Student: The target is a bacterial IS200/IS605 family transposase.

Target sequence: MSYWRLHYHLIWSTSERQPTLTPEREKIFYGVLYQKAKELGLTIHAAGNTEDHVHVVLSVPPTRAIADCVRHIKGASAYAINQMPESDGPFKWQEGYGALTIGERSLPAVMKYATHQKEHHQQNSTLNIYEKTNED

Starting minibinder: SEEIREKIEDLRAHIAEFDRFIEELEAALAAVDPSDPQAEIIKLMYHEYLEWRQWLRADLRAALAAQ

This is the structural model for those sequences.
């Protein structure tokens, strides 16, 4: 058995960044996420969301393609969400995803920020006003 | 203390790693065709990593003040 430590930060959004990931839908998404992770042999380190996008921090065995993992999670979660009565129209993910590798030293910090997405986005809205002035 | 010094070192390393990722995302954003479906994902990643870096910078400032 080979030794590996392969950690990734994954990001994807709802179709057209519409705020369709409601609290009820998010519960279904997380249920599917963890079940698919178990089936695919993935380790979920952290996950978080807003109404229009998700962050997943995970480890993927080298025998699995990241694109296949994302396809299974997005497909199964959209299907499960759409089995509920429609109140906001059908649910759809945006085509595509972002993926970056995460080094061991960065993993705790990335996990923290991923799990506090709603808090960070509220604070970031305030900080973004001042931060853009300072960064540039 | 040693704990604070280790935290500062870790934060500096994390910020440096995010600086490199942000540069790559800036280049990708500048090169992407706006009609490419990837453009929205690149924008999302870019803005998210900018925001996370600022959170790390705030944590660093707090750790330096506690030193």
């Amino acid at each position: 058995m080979s030794y590996w430590r392969l950690h990734y930060h994954l990001i994807w959004s709802t179709s057209e960044r519409q705020p369709t990931l409601t609290p009820e839908r998010e519960k279904i998404f997380y249920g599917v996420l963890y079940q698919k992770a178990k089936e695919l042999g993935l380790t979920i380190h952290a996950a978080g969301n807003t109404e229009d996008h998700v962050h997943v921090v995970l480890s993927v065995p080298p025998t699995r393609a990241i694109a296949d993992c994302v396809r299974h999670i997005k497909g199964a979660s959209a299907y499960a969400i759409n089995q509920m009565p429609e109140s906001d129209g059908p649910f759809k993910w945006q085509e595509g995803y972002g993926a970056l590798t995460i080094g061991e030293r960065s993993l705790p910090a990335v996990m923290k920020y991923a799990t506090h997405q709603k808090e960070h986005h509220q604070q970031n809205s305030t900080l973004n006003i001042y931060e853009k002035t300072n960064e540039d | 203390s040693e704990e604070i010094r280790e935290k500062i070192e870790d934060l500096r390393a994390h910020i440096a790693e995010f600086d490199r990722f942000i540069e790559e995302l800036e280049a990708a954003l500048a090169a992407v065709d706006p009609s490419d479906p990837q453009a929205e994902i690149i924008k999302l990643m870019y803005h998210e990593y900018l925001e996370w870096r600022q959170w790390l910078r705030a944590d660093l400032r707090a750790a330096l003040a506690a030193q």

Tutor: The structures are computed, not measured, so read every effect on binding as a prediction.

Student: How does the H14Q mutant compare with the starting template in affinity?

Tutor: It is predicted to match it closely. Binder His14 hydrogen-bonds to the backbone of target Arg105 and rests against Ser106 and Ala109. Glutamine only grazes Ala109, while binder Glu48 gains contact with target Tyr113. The histidine's contacts seem dispensable here, but with no gain, the template stays.

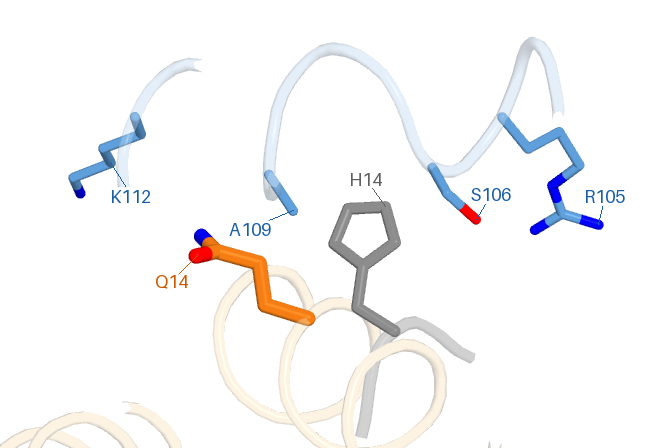
H14Q near target Arg105, Ser106 and Ala109, with the old side chain gray, the new one orange and target residues blue. The close-ups each come from a single predicted structure, whose polar contacts are dashed; the text goes by what most predictions agree on, which may be fewer bonds.

Student: If E48S were built, would it beat the template?

Tutor: Most likely yes, by a wide predicted margin. Glu48, on the binder's second helix, lies against target His53 and His55 and hydrogen-bonds to His55 and His121. Serine just brushes target Ile11 and His55, and binder Met45 now reaches target His9. Perhaps the site is too tight for a larger side chain, whatever bonds it offers. E48S joins the template.

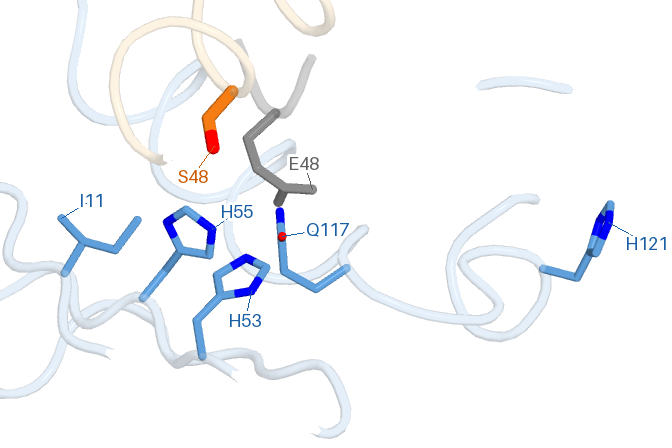
E48S with target Ile11, His53, His55 and His121.

Student: What happens when the binder carries D59N?

Tutor: Predicted binding deteriorates sharply. Asp59, on the second helix, forms a salt bridge with target Lys112 and a hydrogen bond with Tyr113. Asparagine keeps neither, the binder shifts, and its Trp52 and Leu56 lose some packing. The two side chains are similar in size, so the charge probably matters.

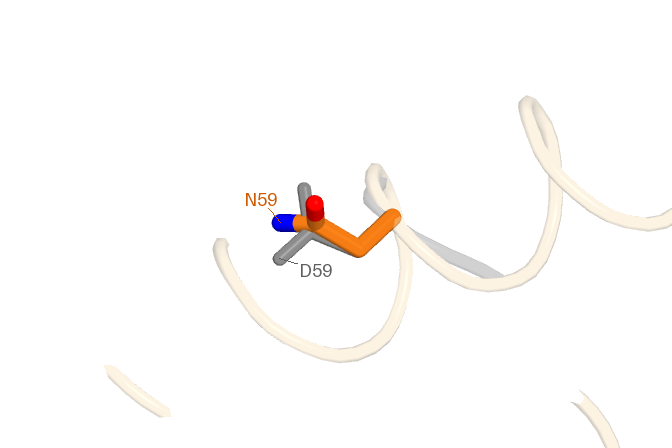
D59N, with the previous binder overlaid on the new pose.

Student: Would E17T bind better or worse than the template?

Tutor: Worse, by prediction. Glu17, on the first helix, hydrogen-bonds to target Ser106, which the shorter threonine hardly reaches. Binder His14 also loses its bond to the backbone of target Arg105.

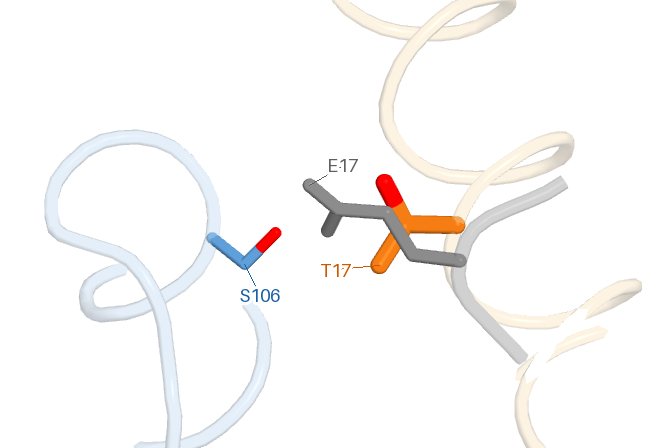
E17T beside target Ser106.

Student: What is the prediction for complex formation with S48N?

Tutor: It is predicted to be strongly disfavoured. Binder Ser48 sits lightly against target Ile11 and His55. The asparagine mutant cannot be placed reliably, so its contacts offer no explanation, though the result fits a site with little room.

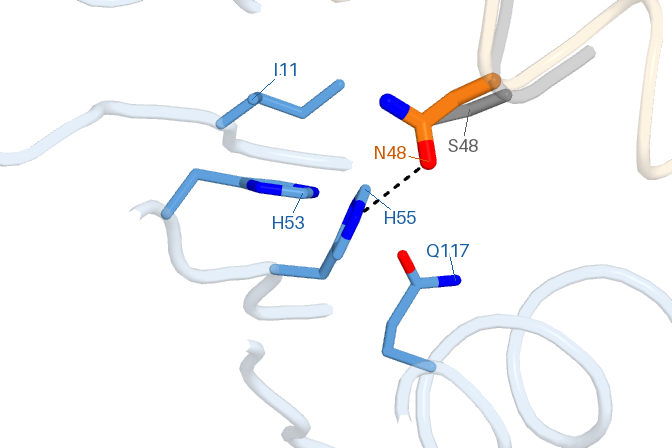
S48N with target Ile11, His53 and His55.

Student: How does Y49F compare with the template?

Tutor: Its computed affinity falls far short. Binder Tyr49 nestles against target His9 and Leu100 and hydrogen-bonds to His9. With phenylalanine, no dependable binding arrangement emerges. The swap removes only the hydroxyl, which suggests that this hydrogen bond helps anchor the second helix.

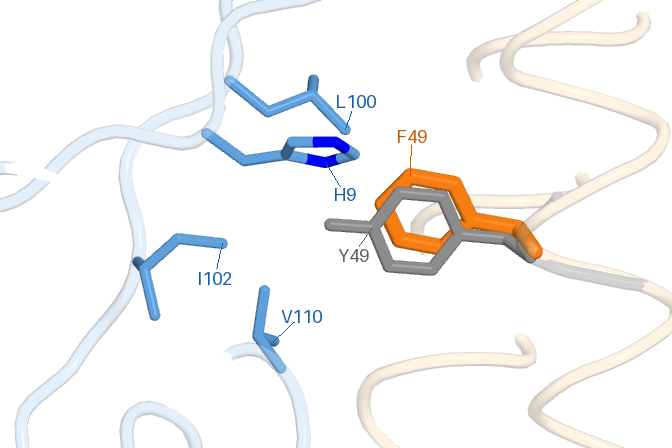
Y49F overlaid on the earlier pose, near target His9 and Leu100.

Student: Would an E17Y mutant beat the template?

Tutor: Probably not; it is expected to fall short. Tyrosine trades the hydrogen bond to target Ser106 for one to Arg105 and leans on both residues, while binder Met45 loses target His9. The added packing apparently fails to replace what glutamate supplies.

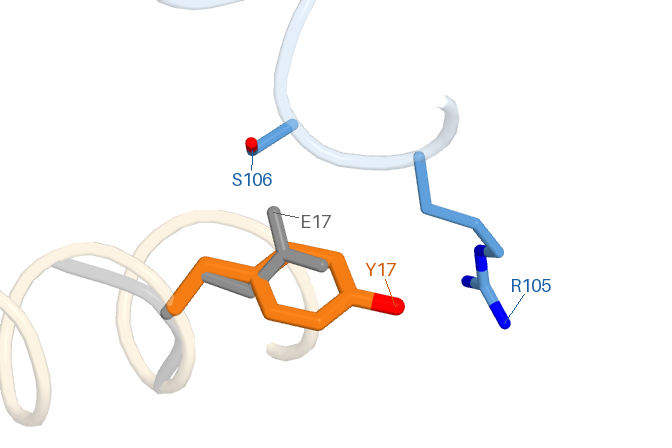
E17Y near target Arg105 and Ser106, with the previous binder overlaid on the new pose.

Student: What does W55M do to binding?

Tutor: Modelled binding deteriorates. Trp55, on the second helix, lies against target Tyr113 and His116, whereas methionine meets Tyr113 and His120. A broad, rigid ring may cover this aromatic patch better than a flexible chain.

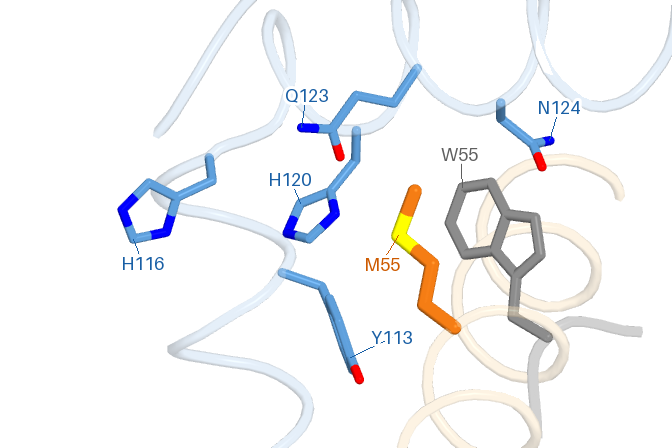
W55M with target Tyr113, His116 and His120.

Student: Is K7N better or worse than the template?

Tutor: It is predicted to bind worse. Neither lysine nor asparagine has a lasting target contact at this first-helix position, so direct contacts don't explain it. Binder His14 loses its bond to the backbone of target Arg105. Since asparagine suits helices poorly, the effect could be indirect.

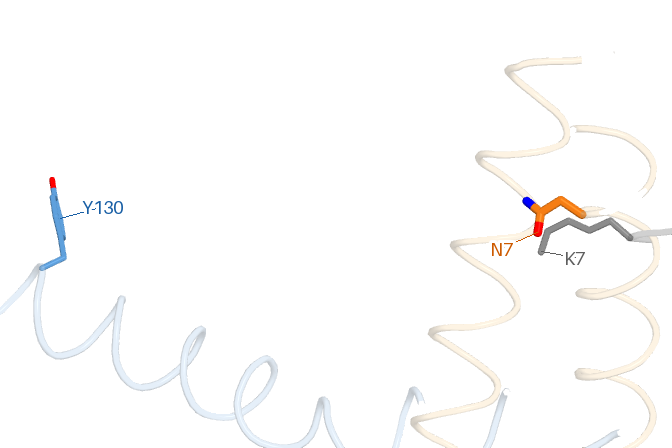
K7N with target Tyr130.

Student: How should L56F affect complex formation?

Tutor: The complex is predicted to be much less favoured. Binder Leu56 sits against target Tyr113. Phenylalanine keeps that contact and adds target Ala109, but binder Asp59 loses its salt bridge to target Lys112, and binder Met45 loses target His9. The bulkier ring may push more useful pairs apart.

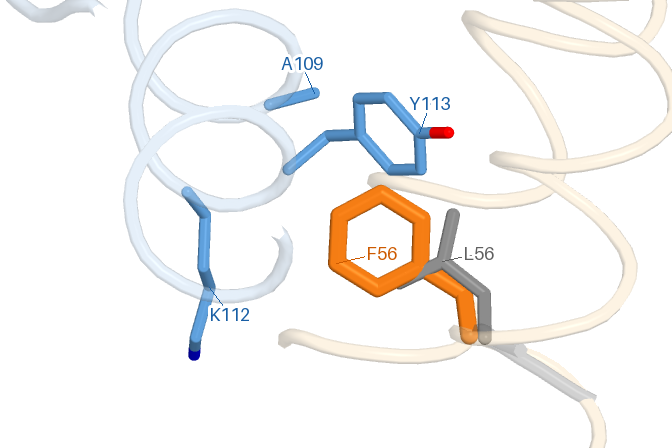
L56F near target Ala109, Lys112 and Tyr113, with the previous binder overlaid on the new pose.

Student: How does the affinity of W52N compare?

Tutor: It is predicted to fall short of the template. Trp52, on the second helix, spans target His9, His55, Tyr113 and Ala114. Asparagine retains only Tyr113, and binder Met45 parts from target His9. A small polar group probably leaves this surface poorly covered.

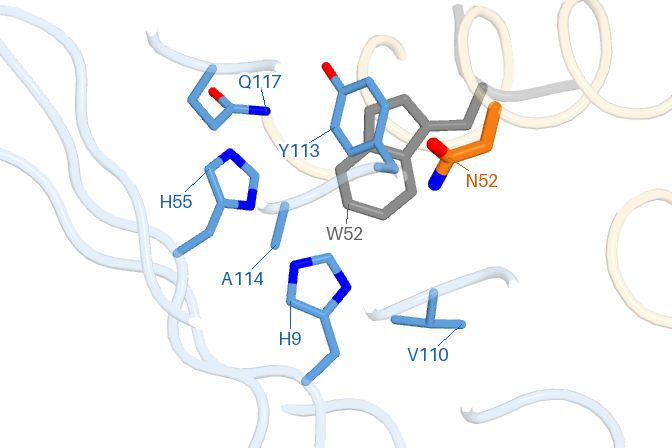
W52N with target His9, His55, Tyr113 and Ala114.

Student: If E17N were made, would it outdo the template?

Tutor: Probably not; predicted binding is weaker. Asparagine hydrogen-bonds to target Ser106 just as glutamate does, so the contacts leave the loss unexplained. Threonine, tyrosine and asparagine all remove a negative charge near target Arg105, which may be their shared cost.

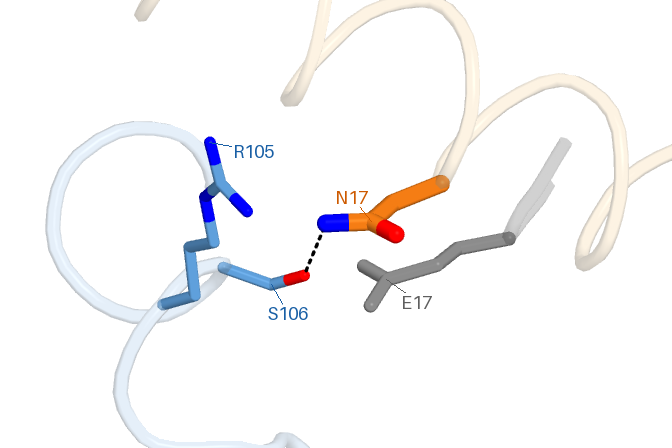
E17N beside target Arg105 and Ser106.

Student: What happens with the I41N swap?

Tutor: Binding is expected to deteriorate. Binder Ile41, early in the second helix, touches Tyr97 in a target loop, and so does asparagine. With the partner unchanged, I can only infer that a nonpolar side chain suits that spot better.

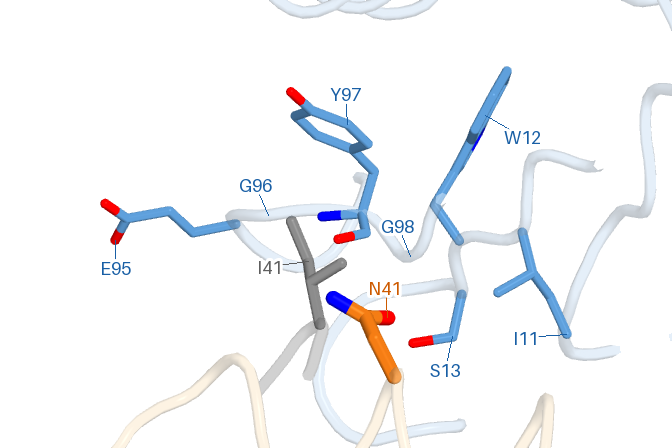
I41N near target Gly96, Tyr97 and Gly98.

Student: Would W52M bind better or worse?

Tutor: Better than the template, by prediction. Methionine gives up tryptophan's contacts with target His9, His55 and Ala114, keeps Tyr113 and adds Val110. The binder resettles: its His14 and Phe18 both meet target Ser106, His14 through a hydrogen bond. His14 also loses target Ala109 and the bond to the Arg105 backbone, and Phe18 leaves Val110. Given the asparagine result, position 52 seems to need nonpolar character, and flexibility may allow a better fit. The template now carries E48S and W52M.

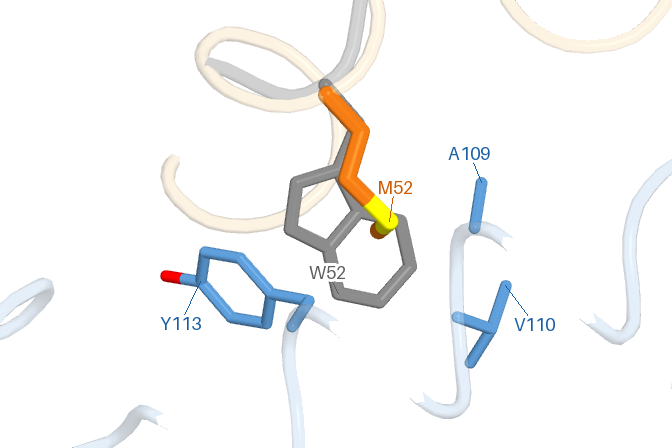
W52M near target Ala109, Val110 and Tyr113, with the previous binder overlaid on the new pose.

Student: What do you predict for complex formation with E51P?

Tutor: It is predicted to be disfavoured. Binder Glu51 lies against target Tyr113 and His120 and hydrogen-bonds to His120. Proline only skims Tyr113 and, lacking a backbone NH, may distort the second helix. Binder Ala13 gains contact with target Arg105, and binder Glu17 bonds to the backbone of target Gly103, apparently without making up the loss.

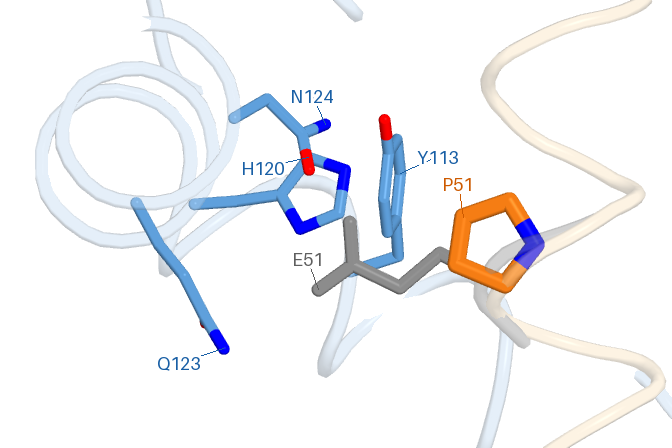
E51P with target Tyr113 and His120.

Student: How does D10W measure up to the template?

Tutor: Its predicted affinity falls short. Asp10, on the first helix, forms a salt bridge with target Arg105, while tryptophan merely rests against it. Binder Glu17 picks up a bridge to Arg105, and binder Glu51 a hydrogen bond to target Tyr113, yet the original charge pair seems worth more.

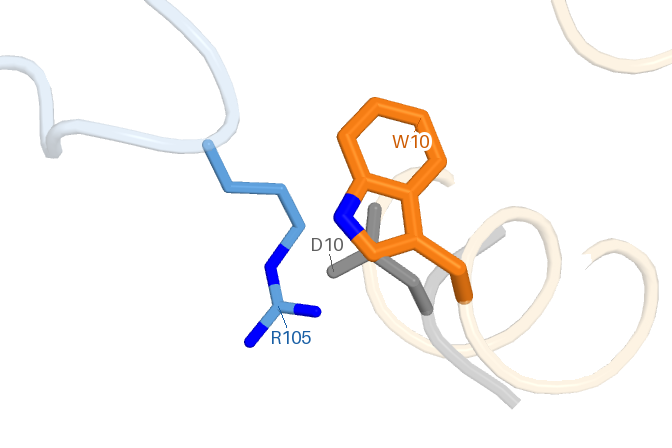
D10W beside target Arg105.

Student: Would L50M, if built, beat the template?

Tutor: Probably not; they are predicted to be even. Neither leucine nor methionine engages the target consistently from this second-helix position, so one nonpolar chain plausibly serves as well as the other. Leu50 stays.

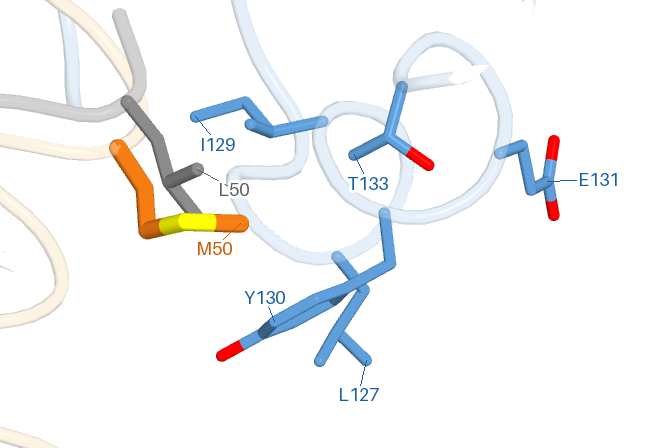
L50M with target Leu127, Ile129 and Tyr130.

Student: What happens when the current template carries H14Q?

Tutor: Predicted binding improves. Glutamine loses histidine's hydrogen bond to target Ser106 but stays against Arg105 and Ser106. Along the first helix, Glu17 gains a bond to the backbone of target Gly103, Phe18 regains target Val110, and Phe21 reaches target Ile102. The same swap is neutral in the starting design, so its value seems to depend on the setting created by E48S and W52M. It is kept.

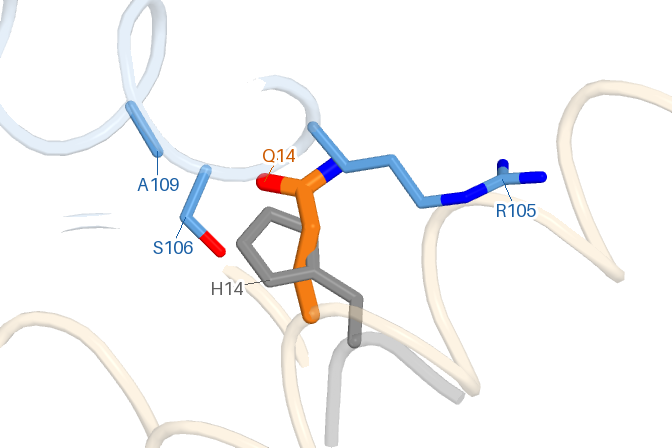
H14Q with target Arg105, Ser106 and Ala109.

Student: Which design is best overall?

Tutor: The one combining H14Q, E48S and W52M. It is predicted to bind far better than the start, and its interface is modelled with confidence.

Final sequence: SEEIREKIEDLRAQIAEFDRFIEELEAALAAVDPSDPQAEIIKLMYHSYLEMRQWLRADLRAALAAQ

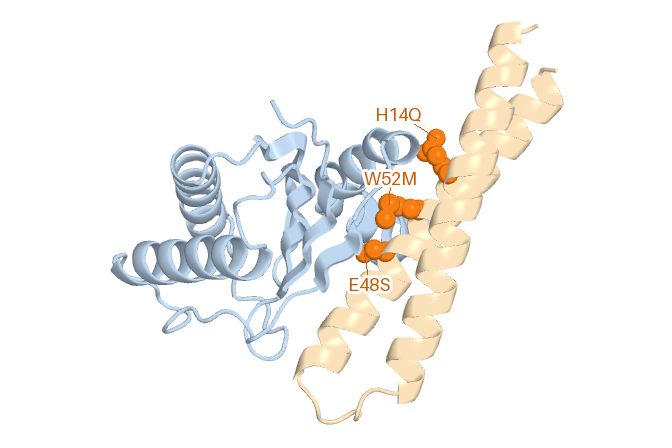
The final complex, with the target pale blue, the binder pale orange and the H14Q, E48S and W52M side chains as orange spheres.

Student: What does this target want from a binder?

Tutor: The predictions favour a nonpolar core bordered by specific polar contacts. Binder Phe18, Phe21, Ile41, Leu44 and Met45 cover a target surface that includes Ile11, Tyr97, Leu100 and Val110, although of these five only Ile41 is tested by a swap.

On the first helix, they favour acidic Asp10 and Glu17 facing target Arg105 and Ser106, with Gln14 once the other two kept swaps are present. On the second, they favour a small serine at 48, Tyr49 with its hydroxyl on target His9, and Glu51, flexible Met52 and aromatic Trp55 around target Tyr113. Leu56 and negatively charged Asp59 matter greatly before W52M shifts the binder, though neither holds a steady contact in the final complex.

The predictions argue against larger side chains at 48 or 56, removing those acidic charges, putting a small polar residue at 41 or 52, and placing poor helix formers at 7 or 51. Extra contacts at one position are not enough when the rest of the interface pays for them.